# An antibody Fv against the RNA-binding protein KhpA

The binder covered a surface of bacterial KhpA where strands rich in acidic side chains lie beside a small, partly hydrophobic helical patch. Its light-chain variable domain (VL) faced the strands, while its heavy-chain variable domain (VH) reached across to the helical patch and the target's C-terminal end. All structures and binding effects here were computed, not measured, and may be mistaken.

Target sequence: MKEFLEYVARSLVDKPEAVHIDVEDDEGEVTLTLMVDEADMGRVIGRDGRIANAIRSLLRVMAARSGQHVELEIEPND

Starting design: VH: EVQLVESGGGLVQPGGSLRLSCAASGFTLKYYLMHWVRQAPGKGLEWVAAIYPVAGSIYYADSVKGRFTISADTSKNTAYLQMNSLRAEDTAVYYCSRSRPSGRIFVWGQGTLVTVSS VL: DIQMTQSPSSLSASVGDRVTITCRASQDIRNKLAWYQQKPGKAPKLLIYSAKKLQSGVPSRFSGSRSGTDFTLTISSLQPEDFATYYCQQLYSEPYTFGQGTKVEIK

Backbone model:
Amino acid sequence: MKEFLEYVARSLVDKPEAVHIDVEDDEGEVTLTLMVDEADMGRVIGRDGRIANAIRSLLRVMAARSGQHVELEIEPND
Amino acid sequence: EVQLVESGGGLVQPGGSLRLSCAASGFTLKYYLMHWVRQAPGKGLEWVAAIYPVAGSIYYADSVKGRFTISADTSKNTAYLQMNSLRAEDTAVYYCSRSRPSGRIFVWGQGTLVTVSS
Amino acid sequence: DIQMTQSPSSLSASVGDRVTITCRASQDIRNKLAWYQQKPGKAPKLLIYSAKKLQSGVPSRFSGSRSGTDFTLTISSLQPEDFATYYCQQLYSEPYTFGQGTKVEIK
């Protein structure tokens, strides 16, 4: 899941080198925090959140295959 | 350094209107989920509304739908709560807060008191 | 809407006591639960997030646990500064509801 998210995020942004992903796994409750350059936030979220929601849908399918639940958080780098 | 400062509270008659402001500093408000949470005197915390400006997402508690409007002015780094058709039961301290979308509320303002009384 | 049932509504305890506060969610909320401490006239302070994770700067005597939809805040050895009101909040789905609160008082 992390590698897929990293590939997609790097493909969407102007500063792929600023893409970082933090993974928290709490007994199958997985939280992925995608951090991007502030200027790239709109590219990853998309109009009405459509891009972020599409990514979430794909991640949920991937997580379900291994009996996990996944949440995606998207934040700007500080 | 990350700070939220509420303002605009006061005394208002039932049926009146009031606009609360939440001025943010130390972060860019556009990219965070911003909340309003209220607390009536001697009572517990009640979630009121949230806005995620970058995505254009807005959410309300049923108790305020149709009467309150949450908004943000990203050029001023400020969130707002427009409160119309106020009732005595809306009397509370109103806090603004910042969270991650997964719900970790870790920055709170000091609160602003709204009193609705005839 | 997800109801958060917090118990007890109040308790009296002495310094050094082990204190346990419980929240029950009306449906599955995963680990999306936070615990807050609030003192009179102050904004709430985050203690625990994601059901079990201690917020930075919070003393290690505070801990959180989860069993299904039952969540527990434990203070292992109550200190004078811990006399306050405690709230849980679910952060799984809007509306992001709070429990009713638990007032911890000096015995």

Numbering runs sequentially along each chain, not by an antibody scheme. Binder residues carry a VH or VL label, and unlabelled residues belong to the target. Each variant was built from, and compared with, the working design, the best one up to that point.

## 1. VH T28I and VH Y31V

These two swaps in CDR-H1 were predicted to be helpful, and the variant became the working design. VH T28 had hydrogen-bonded to E38; isoleucine stayed against that residue and bonded through its backbone instead. VH Y31 had spanned E38, M41 and P76, whereas the smaller valine settled on M41, and VH Y32 gained a hydrogen bond to E38. A compact hydrophobic group may suit the methionine, although either swap could have supplied the gain.

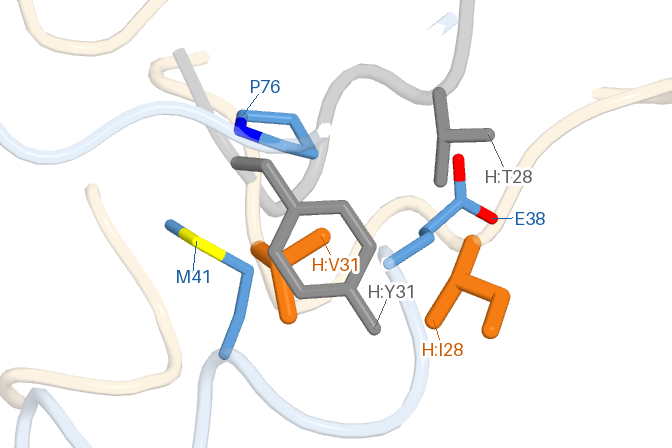
VH Y31V and VH T28I near E38, M41 and P76, with old side chains in gray, new ones in orange and target residues in blue. Each close-up shows one of several predicted models, with close polar atoms joined by dashes; some don't hold up in repeat predictions, and the text doesn't count them.

## 2. VH I28T and VH Y52F

Restoring threonine while removing a hydroxyl from CDR-H2 was predicted to be helpful, and both swaps were kept. VH T28 again hydrogen-bonded to E38, while VH Y32 lost its bond there. VH Y52 had only grazed M41, I45 and I74, but phenylalanine rested against I45, taking over from VH V54. A wholly nonpolar ring plausibly makes a better partner for isoleucine. Farther away, VL R30 and VL R66 renewed their contacts with E29.

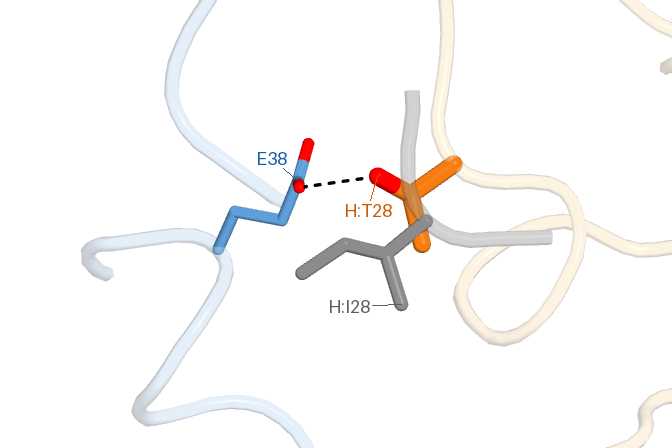
VH I28T beside target residue E38.

## 3. VH F52Y and VL R30N

This combination was predicted to be harmful and was dropped. With its hydroxyl back, the ring at VH 52 again made only glancing contact with I45. In CDR-L1, VL R30 had lain against E29; asparagine hydrogen-bonded to E71 instead, and the salt bridge from VL R66 to E29 disappeared. The result fitted a preference for phenylalanine beside I45, but the loosened hold on E29 could also explain it.

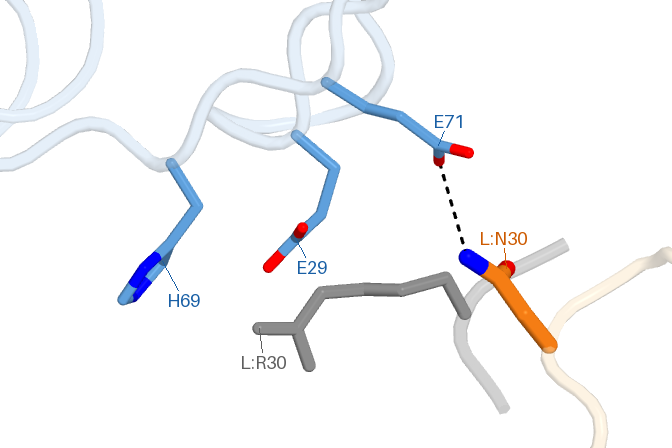
VL R30N among target residues E29, H69 and E71.

## 4. VL R30Y and VL N31R

The prediction for these neighbouring swaps was helpful, and both entered the working design. Tyrosine at VL 30 covered H69 as well as E29. VL N31 had scarcely reached the target, whereas arginine formed salt bridges with E24, D26 and E29 and hydrogen-bonded to T31 and the E29 backbone. Its long, positively charged side chain complemented the acidic cluster, though the gain could not be divided between the swaps. VH R100 meanwhile lost a hydrogen bond to the P76 backbone.

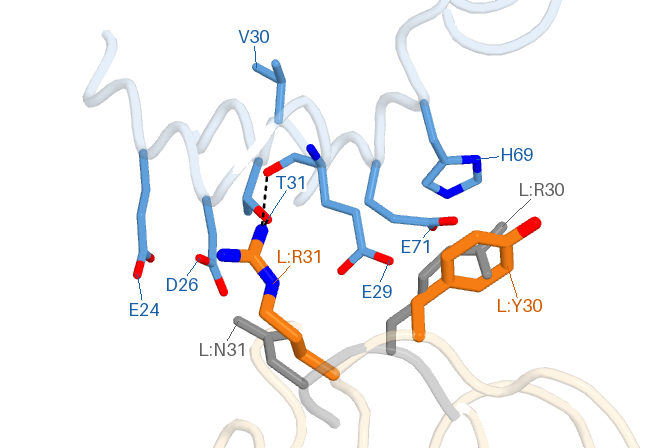
VL N31R and VL R30Y with E24, D26, E29, T31 and H69 of the target.

## 5. VH Y32R and VH G103P

Together these swaps were predicted to be harmless, but without a gain they were not kept. Arginine at VH 32 preserved tyrosine's contact with P76 and added a salt bridge to D78. Neither glycine nor proline at VH 103, in CDR-H3, touched the target consistently. The new charge pair may have been worth little because exposed charges are already well solvated by water.

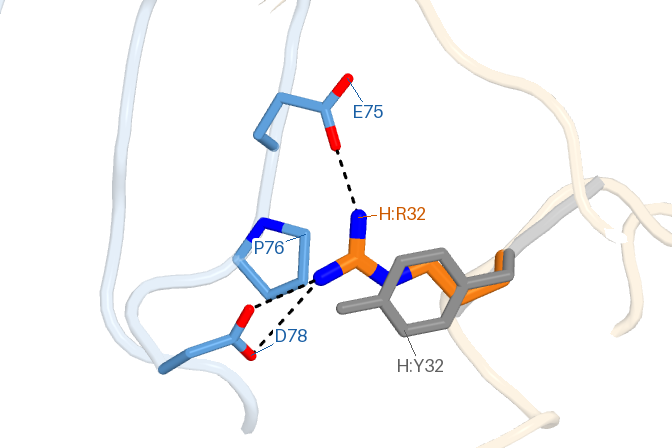
VH Y32R near target residues E75, P76 and D78.

## 6. VH V31T and VL R31K

Though chemically conservative, this pair was predicted to be harmful and was set aside. VH V31 had by now nestled against E38, M41 and P76; threonine, similar in shape but more polar, lost P76. Lysine at VL 31 kept the positive charge yet only brushed the residues that arginine had engaged. Either loss might have been responsible.

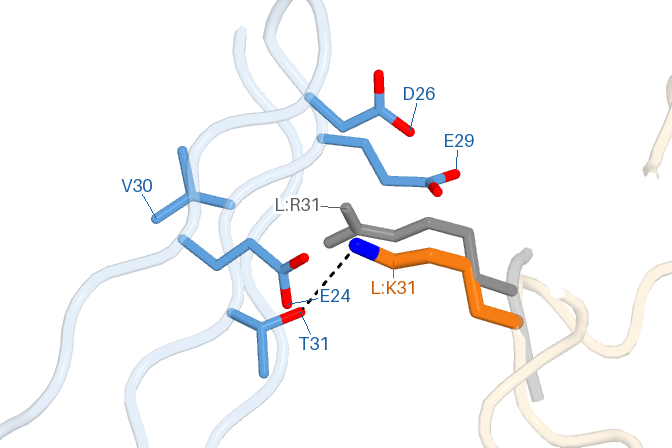
VL R31K facing E24, D26, E29 and T31 of the target.

## 7. VH Y32W and VL R31K

With tryptophan as its companion, the lysine swap was predicted to be harmless, and the working design stayed unchanged. VH W32 lay on P76 as tyrosine had, while VL K31 again gave up arginine's salt bridges and hydrogen bonds. Unless tryptophan compensated, those bonds mattered less than their appearance suggested. That made VH V31T the likelier cause of the setback in variant 6.

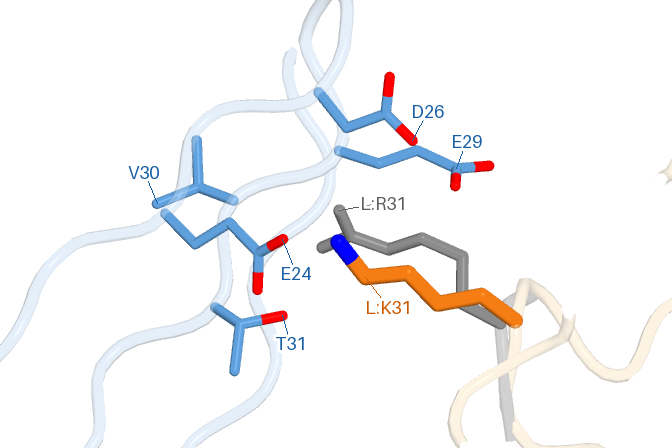
VL R31K beside target residues E24, D26, E29 and T31.

## 8. VH T28V and VH S102N

A harmful effect was predicted for these swaps, and neither was retained. Valine at VH 28 still touched E38 but had no hydroxyl to bond with it. In CDR-H3, VH S102 had skimmed E73 and E75, and asparagine skimmed only E73. VL R31 also lost its close packing against D26. The missing hydrogen bond offered one explanation, since even isoleucine in variant 1 had kept a backbone bond to E38.

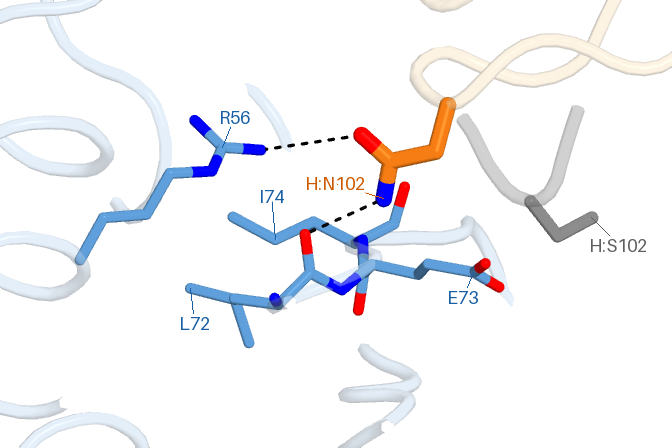
VH S102N near R56, L72, E73 and I74 of the target, with the old binder superimposed on the new pose.

## 9. VH F52H and VL Y92Q

This variant was predicted to be very harmful and was discarded. Histidine, smaller and more polar than phenylalanine, largely lost contact with I45, again suggesting that this spot favors a nonpolar ring. At VL 92 in CDR-L3, tyrosine and glutamine alike lay only at the fringe of E71. The tyrosine might have supported neighbouring loops, but the contacts did not reveal such a role.

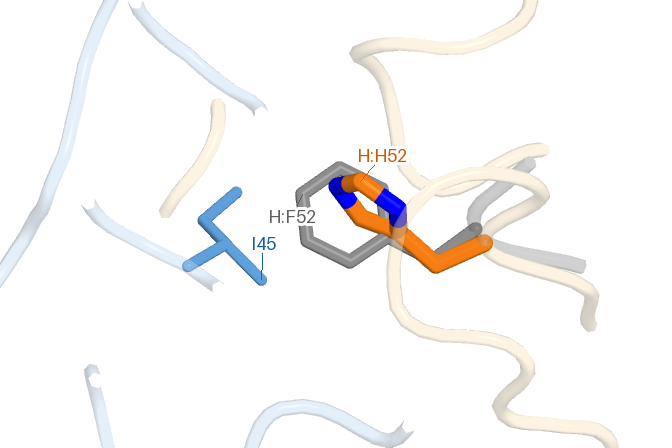
VH F52H next to target residue I45.

## 10. VL Y30S and VL Y92P

Replacing both tyrosines was predicted to be strongly harmful, so the working design kept them. Serine at VL 30 hydrogen-bonded to E29 but lost the ring's broad contact with E29 and H69, and VL R31 let go of D26. Proline at VL 92 made no lasting contact and may have distorted its loop. This variant and variant 9 both removed VL Y92, so that residue may have mattered despite its marginal contact.

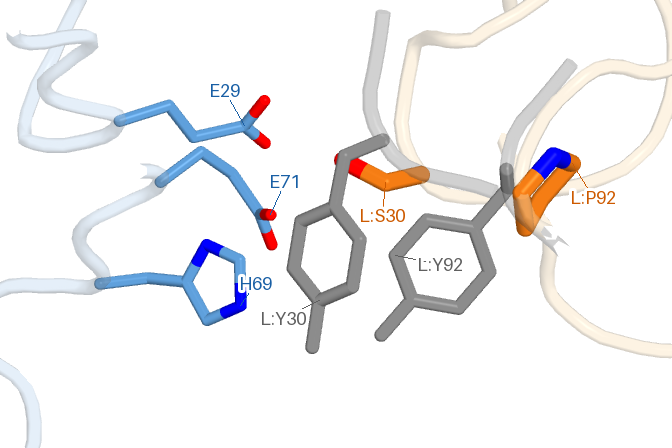
VL Y30S and VL Y92P near E29, H69 and E71 of the target.

## 11. VH I58T and VH R100L

These swaps were predicted to be harmless, though not an improvement, and were left behind. Neither residue at VH 58 held a steady contact. Leucine at VH 100 still leaned on E75 but lost arginine's salt bridges to E75 and D78, while VL R31 packed less closely on E29. Nearby VH R104 formed a new bridge to E75, perhaps standing in for the missing charge.

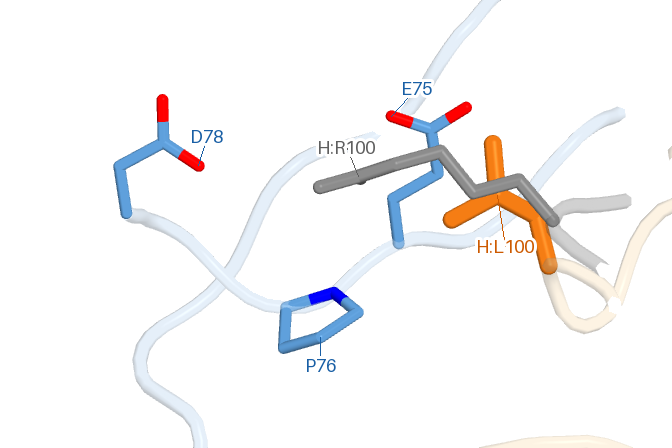
VH R100L with target residues E75, P76 and D78.

## 12. VH T28Y and VH S102N

The pair was predicted to be harmful and was not adopted. Tyrosine at VH 28 lay against E38 without reproducing threonine's hydrogen bond. VH N102 now pressed against E73, while VL R31 again loosened from D26. Because this variant shared both the asparagine and the lost E38 bond with variant 8, the two possible causes remained entangled.

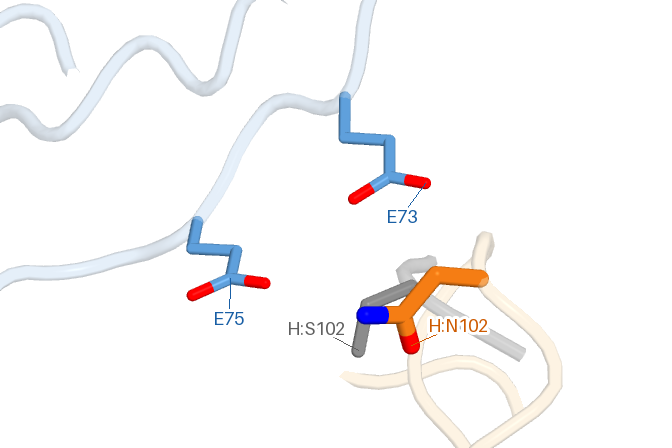
VH S102N beside target residues E73 and E75.

## 13. VH R100K and VL K32H

Changing these two basic residues was predicted to be harmful, and both originals stayed. Lysine at VH 100 preserved the salt bridges to E75 and D78. VL K32 had lain along E71 and paired with E73, but the shorter, mostly uncharged histidine hardly reached either, and VL R31 lost D26. Since VH 100 had tolerated even leucine, the VL swap was the more probable cause.

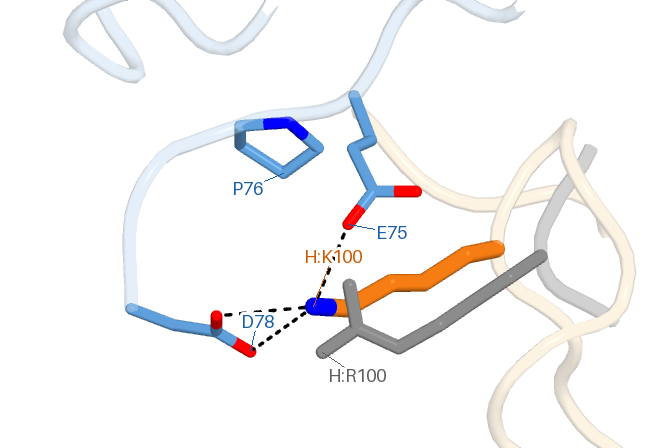
VH R100K near E75, P76 and D78 of the target.

## 14. VH R100L and VL R31N

Removing both arginines was predicted to be harmless; with nothing gained, the working design stood. VH L100 touched E75 without salt bridges, and VL N31 only grazed E24 and T31. The contacts did not explain why so much could be lost at no apparent cost. By inference, VL R30Y may have supplied much of the benefit in variant 4.

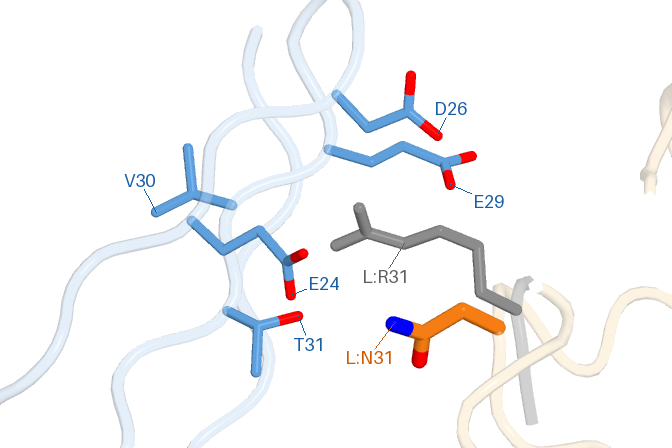
VL R31N opposite target residues E24, D26, E29 and T31.

## 15. VH V31L and VH S102R

Enlarging these side chains was predicted to be harmful, and the variant was rejected. Leucine at VH 31 touched E38, M41 and P76 just as valine had, but VH T28 lost its hold on E38 altogether. Arginine at VH 102 only skirted E73, forming no salt bridge. The bulkier leucine may have displaced CDR-H1, although the arginine could not be ruled out.

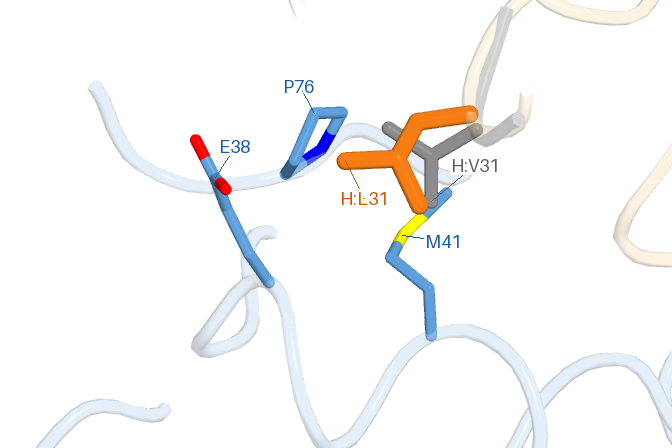
VH V31L against target residues E38, M41 and P76.

## What the predictions favor for KhpA

The best design was variant 4, which carried VH Y31V, VH Y52F, VL R30Y and VL N31R. It was predicted to be a large improvement on the start, with moderate confidence in the modelled interface.

Final design: VH: EVQLVESGGGLVQPGGSLRLSCAASGFTLKVYLMHWVRQAPGKGLEWVAAIFPVAGSIYYADSVKGRFTISADTSKNTAYLQMNSLRAEDTAVYYCSRSRPSGRIFVWGQGTLVTVSS VL: DIQMTQSPSSLSASVGDRVTITCRASQDIYRKLAWYQQKPGKAPKLLIYSAKKLQSGVPSRFSGSRSGTDFTLTISSLQPEDFATYYCQQLYSEPYTFGQGTKVEIK

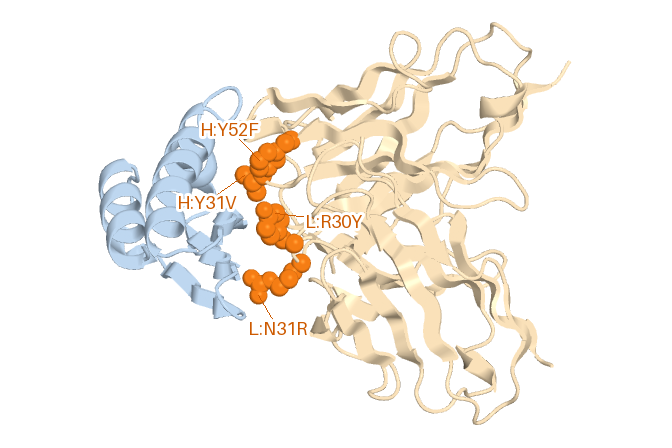
The final complex, with the target in pale blue, the binder in pale orange and side chains that differ from the start as orange spheres.

Because swaps always came in pairs, the preferences at single positions remain inferences. On the helical patch, the predictions favored a nonpolar ring at VH 52 against I45, a compact hydrophobic residue at VH 31 against M41 and P76, and a hydrogen bond from VH 28 to E38, here made by threonine. On the strands, they favored tyrosine at VL 30 over E29 and H69, a long positive side chain at VL 32 toward E71 and E73, and keeping VL Y92.

VL K52, VL K53 and VL R66 also paired with the acidic strands but were never varied. The arginines at VL 31 and VH 100 appeared replaceable, and VH 32 accepted other large side chains against P76.

The predictions argued against more polar rings at VH 52, small polar residues at VL 30, larger residues at VH 102 and loss of the E38 hydrogen bond. Acidic as this surface is, they favored close fit over simply adding salt bridges.